Engineer: The target is a bacterial HD domain-containing protein: MSLGHLVRRLLGSLSRRRPGEDDQAWVAARLLVGEQELWARLGPADQRHLLAVARRVEADLGPAATRPVLAAALLHDVGKLASHLSTYGRVVATLSIKAAGRDTADAWTETQGFTRRVGLYAQHEALGADMLALAGSDPLTVALVREHAWDPSERTTPAAPADALRRADDA

The starting minibinder is: SEIILKLFRPVVQEMKRLAEDPNDSLFQLNLAKSLKKMAEEKDVGDDEDGKRVKNRIIKMLERLIKDIEKLIAQ

Here is the predicted structure of the unmutated complex.
């Protein structure tokens, strides 16, 4: 995640406004019941960010923006719920993972306190994919979320939706 | 550039608060030192406002490091 991305997300977290009724209806129409329950657990800033990502994926892919792909865009950060980090805690976690590297951060899940929660945050793609699988998500949704941060050469998902999701999240 | 300082100050305050837990104090110290090194290595070119922001970030991190070292020494 770039410094610009971090700044934009932190600025967004200052607002407590959830997406409006029309936007929530748009989201609900594209999510399975179990996915809707996960969406409801996300905070206001997360919902605004993820809605924006999903809208960009829809615009990018047009007809290829299928329900499973849009669900992945809407829910790809859902694993962050497992860390229970505050807004500033997430900033500290992001900086920690950037400074130490993902392999080191993955090892922190076996420690205690805030350090353990940083480790869980580093694994949010895998944890989110597991949460979506348990919620009944389409296998494509699960794979897009699990592989979101993977090197493109290692991904098993179709390139078009995976690349569109990456570009939309980076925007 | 001033927005970066406004947003960075609460992050430093949170790191200091987290360092009050003995389980996390060394973690926060190591992170603060890493962030200072990253800030020192940031190339801001001819941007005088960027140089000022960079120096203020480094100063905040230096103070944080001292504060955490003091907590650990207790």
């Amino acid at each position: 995640m770039s410094l610009g991305h971090l700044v934009r997300r932190l600025l967004g977290s200052l607002s407590r406004r959830r997406p409006g009724e029309d936007d929530q209806a748009w989201v609900a129409a594209r999510l399975l019941v179990g996915e809707q329950e996960l969406w409801a657990r996300l905070g206001p800033a997360d919902q605004r960010h993820l809605l924006a990502v999903a809208r960009r994926v829809e615009a990018d892919l047009g007809p290829a923006a299928t329900r499973p792909v849009l669900a992945a865009a809407l829910l790809h950060d859902v694993g962050k719920l497992a860390s229970h980090l505050s807004t500033y805690g997430r900033v500290v976690a992001t900086l920690s993972i950037k400074a130490a590297g993902r392999d080191t951060a993955d090892a922190w899940t076996e420690t205690q306190g805030f350090t353990r929660r940083v480790g869980l945050y580093a694994q949010h793609e895998a944890l989110g994919a597991d949460m979506l699988a348990l919620a009944g998500s389409d296998p494509l949704t699960v794979a897009l979320v699990r592989e979101h941060a993977w090197d493109p050469s290692e991904r098993t998902t179709p390139a078009a939706p995976a690349d569109a999701l990456r570009r939309a999240d980076d925007a | 550039s001033e927005i970066i300082l406004k947003l960075f100050r609460p992050v430093v305050q949170e790191m200091k608060r987290l360092a009050e837990d003995p389980n996390d104090s060394l973690f926060q110290l190591n992170l603060a030192k890493s962030l200072k090194k990253m800030a020192e290595e940031k190339d801001v070119g001819d941007d005088e406002d960027g140089k000022r922001v960079k120096n203020r970030i480094i100063k905040m991190l230096e103070r944080l490091i001292k504060d955490i070292e003091k907590l650990i020494a207790q």

Where do they meet?

Analyst: On a largely helical, hydrophobic surface. The binder's first helix lies against target Val7, Leu10, Leu11, Tyr88, Val91, Val92 and Phe114. Its second reaches Leu95, Ser96, Lys98 and the region around Trp108. Between the helices, binder Asp24 hydrogen-bonds to target Phe114 and Thr115. Every structure and binding effect here comes from computation, not experiment.

Engineer: Does mutating binder glutamate 14 to tyrosine weaken predicted binding?

Analyst: No, it strengthens it. Glu14, on the first helix, touches only target Tyr88, while Tyr14 adds Gly89 and Val92. An aromatic ring probably suits this nonpolar patch better than a charge. This becomes the baseline.

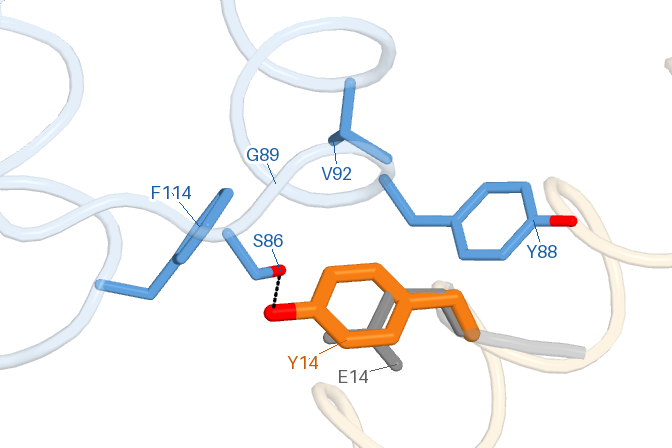
Glutamate 14 to tyrosine near target Tyr88, Gly89 and Val92, with the old side chain gray, the new orange and target residues blue. These views use one predicted model apiece and draw its polar contacts as dashes; the discussion ignores those that don't recur across predictions.

Engineer: Is binding better after valine 11 to glutamine and leucine 35 to phenylalanine?

Analyst: No, it's predicted to be far worse. Val11 rests on target Tyr88 and Val91, and Leu35 on Leu95. The variant has no reliable placement; added polarity or added bulk could be responsible.

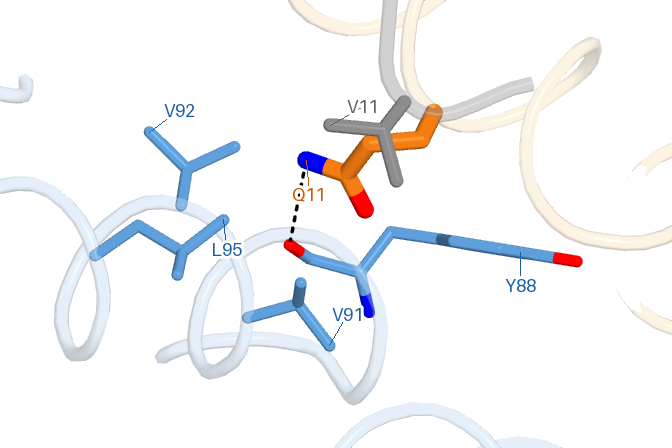
Valine 11 to glutamine near target Tyr88 and Val91.

Engineer: True or false: leucine 7 to phenylalanine, tyrosine 14 to aspartate and phenylalanine 27 to methionine strengthen binding.

Analyst: False; predicted binding falls sharply. The mutations disturb Leu7's contact with target Val7, Leu10 and Leu11, remove Tyr14's ring, and replace Phe27, which nestles among Ser96, Trp108, Phe114, Thr115 and Val118. The new arrangement is uncertain.

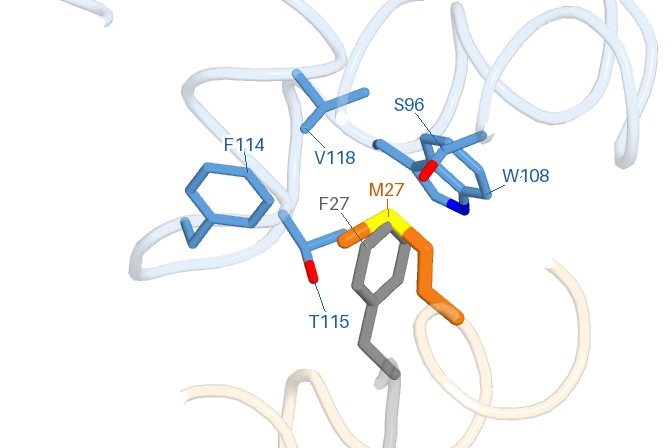
Phenylalanine 27 to methionine near target Trp108, Phe114 and Val118.

Engineer: Do leucine 7 to valine and serine 34 to asparagine make a weaker binder?

Analyst: Not weaker, just about equivalent in the prediction. The binder's new valine keeps leucine's three partners, and Asn34 sits more firmly on target Ala99, but binder Ile3 loses target Leu11. The baseline stays.

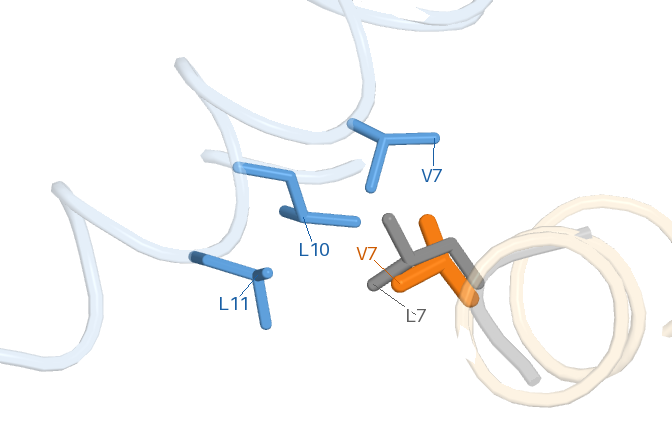
Leucine 7 to valine near target Val7, Leu10 and Leu11.

Engineer: Is binding better after leucine 18 to phenylalanine?

Analyst: No, computed binding is much worse. Leu18, on the first helix, leans on target Phe114. A larger, rigid ring may crowd that spot, though no dependable structure shows it.

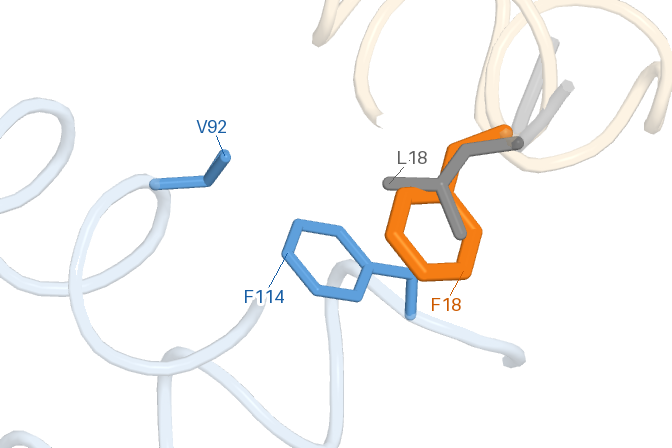
Leucine 18 to phenylalanine near target Val92 and Phe114.

Engineer: True or false: asparagine 23 to aspartate, phenylalanine 27 to tryptophan and leucine 31 to isoleucine improve binding.

Analyst: False; modelled binding weakens. Trp27 keeps phenylalanine's partners, but Ile31 holds only target Ser96, losing Leu95. In the loop, Asp23 gives up faint contacts with target Gln112 and Thr115. Either loss might matter.

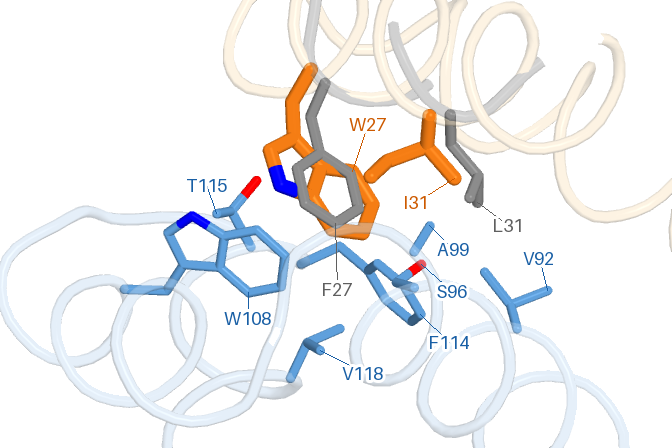
Phenylalanine 27 to tryptophan and leucine 31 to isoleucine near target Ser96, Trp108 and Phe114.

Engineer: Might leucine 7 to alanine, valine 11 to isoleucine and aspartate 24 to alanine weaken binding?

Analyst: Yes, the prediction is weaker, with an uncertain pose. Alanine offers less surface to target Leu10 and Leu11, and lacks Asp24's carboxylate for hydrogen bonding to Thr115 and the nearby backbone. Ile11's share is unknown.

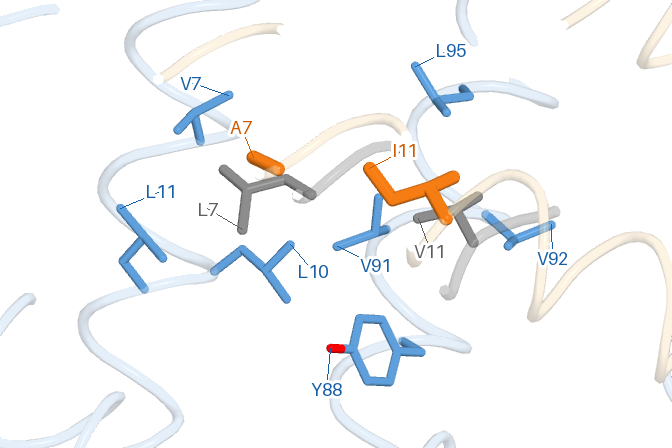
Valine 11 to isoleucine and leucine 7 to alanine near target Leu10, Leu11, Tyr88 and Val91.

Engineer: Is binding better after leucine 7 to tryptophan, phenylalanine 27 to isoleucine and leucine 31 to serine?

Analyst: No, it's expected to be worse. Trp7 trades target Val7 and Leu11 for Leu14, Ile27 loses Phe114, and Ser31 loses Leu95 while hydrogen-bonding to Ser96. Binder Asn23 gains a backbone hydrogen bond to target Thr115, and Ser34 settles against Ala99, apparently without repaying the lost hydrophobic contact.

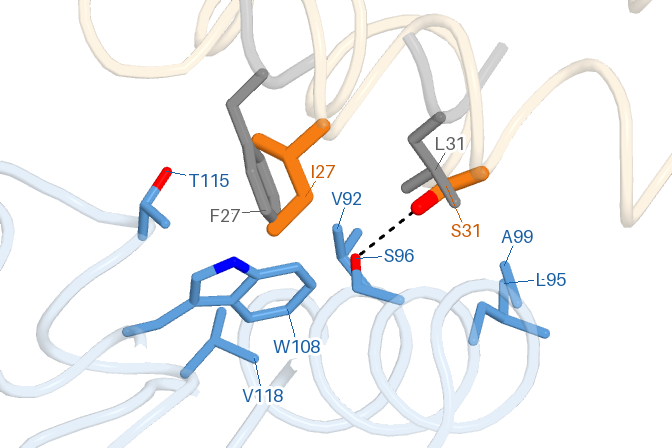
Phenylalanine 27 to isoleucine and leucine 31 to serine near target Leu95, Ser96 and Trp108.

Engineer: True or false: tyrosine 14 to glutamate, leucine 26 to glutamine and lysine 33 to arginine strengthen binding.

Analyst: False; predicted binding drops, and the placement is unclear. Leu26 and Lys33 have no lasting target contacts, so the likeliest cause is undoing the first step's tyrosine.

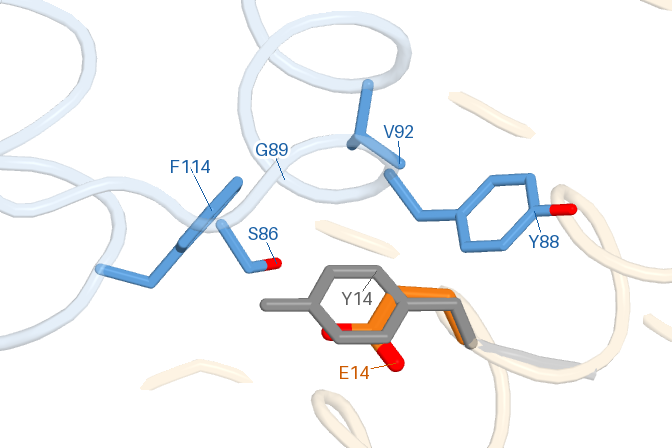
Tyrosine 14 to glutamate near target Tyr88, Gly89 and Val92.

Engineer: Do leucine 18 to glutamine and serine 25 to threonine make a weaker binder?

Analyst: Far stronger, in fact, as modelled. Gln18 touches target Phe114 just as leucine does, and position 25, on the second helix, stays off the target. These contacts don't explain the gain. Both mutations join the baseline.

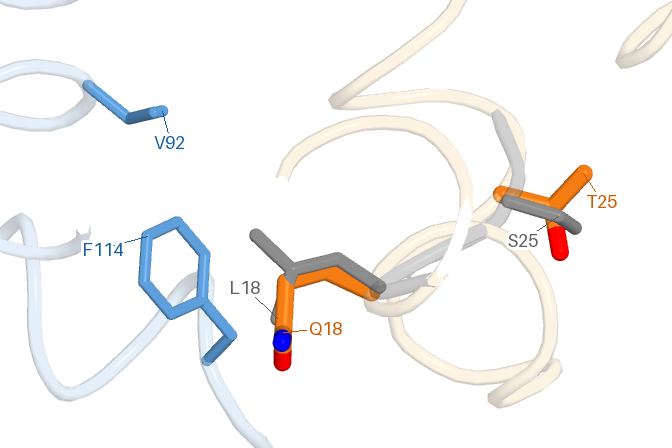
Leucine 18 to glutamine and serine 25 to threonine, with target Val92 and Phe114.

Engineer: Is binding better after glutamine 28 to aspartate, leucine 31 to serine and leucine 35 to glutamine?

Analyst: No, the prediction is far worse, without a trustworthy pose. Both leucines cover target Leu95, and Gln28 grazes Val92 and Phe114. Polar and charged replacements probably suit that greasy surface poorly.

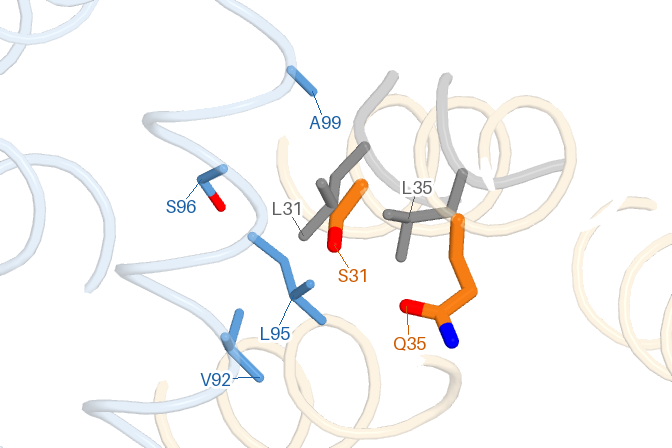
Leucine 31 to serine and leucine 35 to glutamine, overlaid on the earlier design's pose near target Leu95 and Ser96.

Engineer: True or false: leucine 7 to tyrosine, phenylalanine 27 to tyrosine and leucine 31 to valine improve binding.

Analyst: False; computed binding is much weaker. Tyr7 keeps leucine's partners. Tyr27 gains a hydrogen bond to target Ser96 but loses Val118, and the shorter Val31 misses Leu95. Again, a hydrogen bond seems not to replace nonpolar packing.

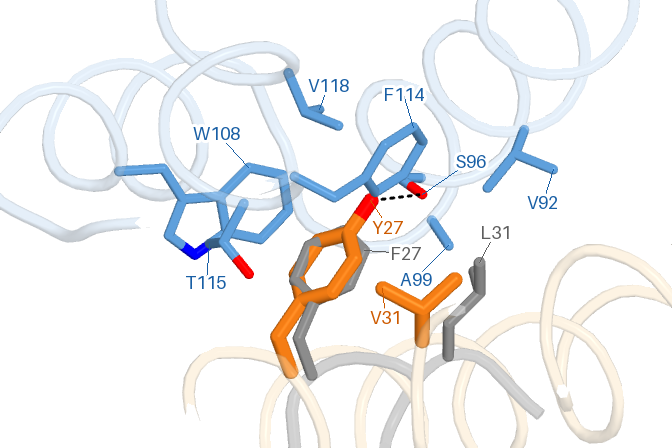
Phenylalanine 27 to tyrosine and leucine 31 to valine near target Ser96, Trp108 and Val118.

Engineer: Would tyrosine 14 to asparagine and methionine 15 to lysine weaken binding?

Analyst: Yes, greatly, in the prediction. Tyr14 now reaches target Phe114 as well, and both it and Met15 cover Val92. The pose is unresolved, but a small amide and a charge are plausibly poor substitutes there.

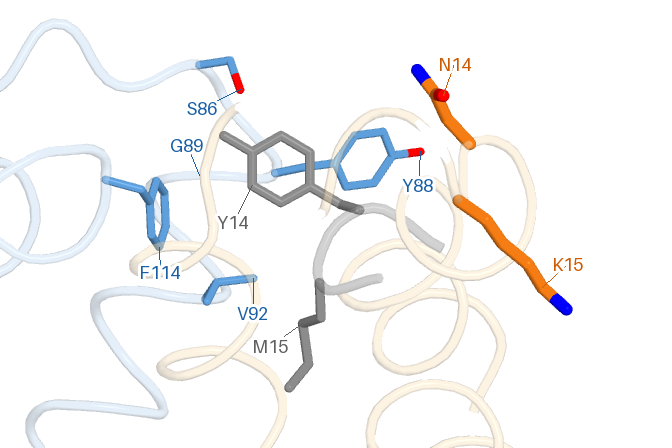
Tyrosine 14 to asparagine and methionine 15 to lysine, overlaid on the earlier design's pose near target Tyr88 and Val92.

Engineer: Is binding better after glutamine 18 to tryptophan and serine 34 to tyrosine?

Analyst: No, it's predicted to be much worse, with no convincing fit. Gln18 meets target Phe114 and Ser34 brushes Ala99. Either ring might be too bulky, and the one at 18 echoes the earlier phenylalanine.

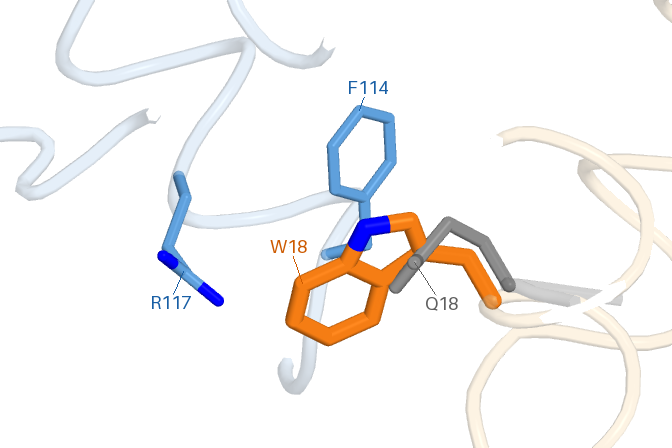
Glutamine 18 to tryptophan near target Phe114 and Arg117.

Engineer: True or false: tyrosine 14 to methionine, methionine 15 to valine and glutamine 18 to isoleucine strengthen binding.

Analyst: False; modelled binding falls steeply, and the docking is uncertain. All three replacements are hydrophobic, so greasiness alone seems insufficient around target Val92 and Phe114. Shape may matter, and valine and isoleucine also favor helices less than the residues they replace.

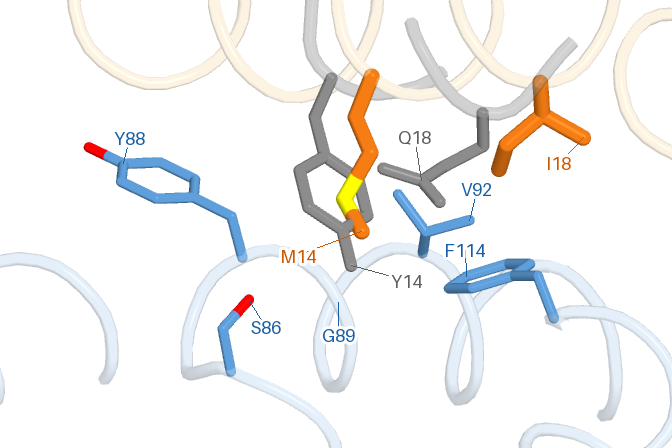
Tyrosine 14 to methionine and glutamine 18 to isoleucine near target Tyr88, Val92 and Phe114.

Engineer: Do serine 34 to valine and leucine 35 to asparagine weaken binding?

Analyst: Yes, predicted binding is far weaker. Val34 makes fuller contact with target Ala99, but Asn35 only skims Leu95. Uncovering that leucine is the likelier cost.

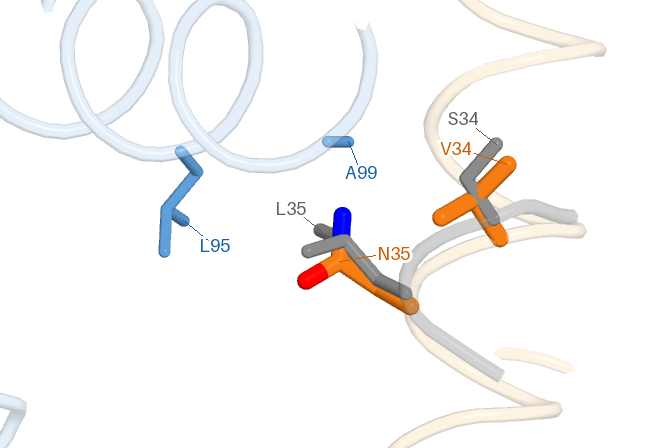
Serine 34 to valine and leucine 35 to asparagine near target Leu95 and Ala99.

Engineer: Is binding better after leucine 7 to valine and leucine 31 to histidine?

Analyst: No, it's computed to be far worse, with no settled pose. Valine at 7 was tolerated in an earlier pairing, so suspicion falls on histidine's polar ring replacing leucine against target Leu95 and Ser96.

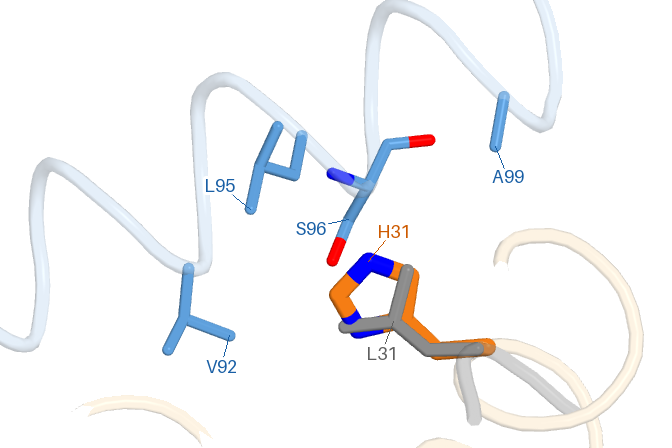
Leucine 31 to histidine near target Leu95 and Ser96.

Engineer: True or false: proline 10 to lysine, glutamine 28 to methionine and lysine 37 to arginine improve binding.

Analyst: True, predicted binding improves. Met28 lies against target Val92 and Phe114, which glutamine only grazes. Lys10 keeps proline's contact with Tyr88 and may steady the first helix, while position 37 stays off the target. Their contributions can't be separated, and all three join the baseline.

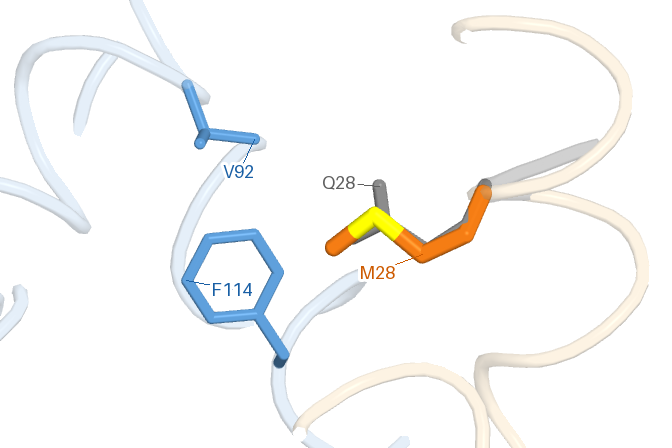
Glutamine 28 to methionine near target Val92 and Phe114.

Engineer: Which design is best overall?

Analyst: That one, with a confidently modelled interface and far better predicted binding than the start. It carries Lys10, Tyr14, Gln18, Thr25, Met28 and Arg37: SEIILKLFRKVVQYMKRQAEDPNDTLFMLNLAKSLKRMAEEKDVGDDEDGKRVKNRIIKMLERLIKDIEKLIAQ

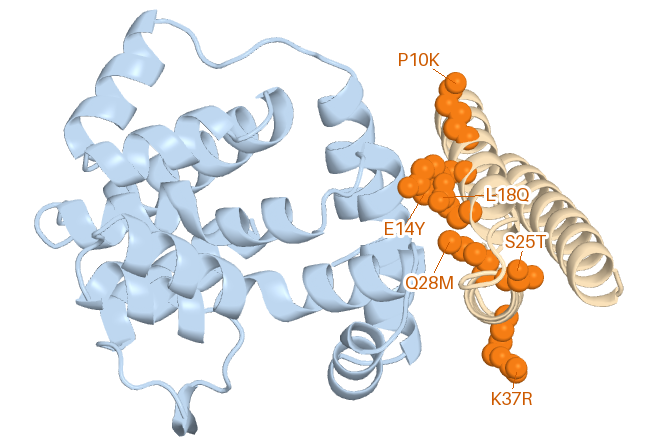
The final complex, with the target pale blue, the binder pale orange and side chains that differ from the start as orange spheres.

Engineer: What does this target want from a binder?

Analyst: The predictions favor well-fitted nonpolar side chains. On the first helix, that means tyrosine at 14 over target Tyr88, Gly89, Val92 and Phe114, with Val11 and Met15 alongside, and an aliphatic residue at 7 facing target Leu10 and Leu11. On the second, it means phenylalanine at 27 beside target Trp108, methionine at 28, and leucines at 31 and 35 covering target Leu95. Loop Asp24 supplies the hydrogen bonds.

They favor glutamine at 18, in company with Thr25, and disfavor large rings there. They also disfavor polar replacements at 31 and 35, acids at 14, and trading hydrophobic contact for a hydrogen bond to target Ser96. Most mutations come in groups, so the evidence is firmest for tyrosine at 14 and against phenylalanine at 18.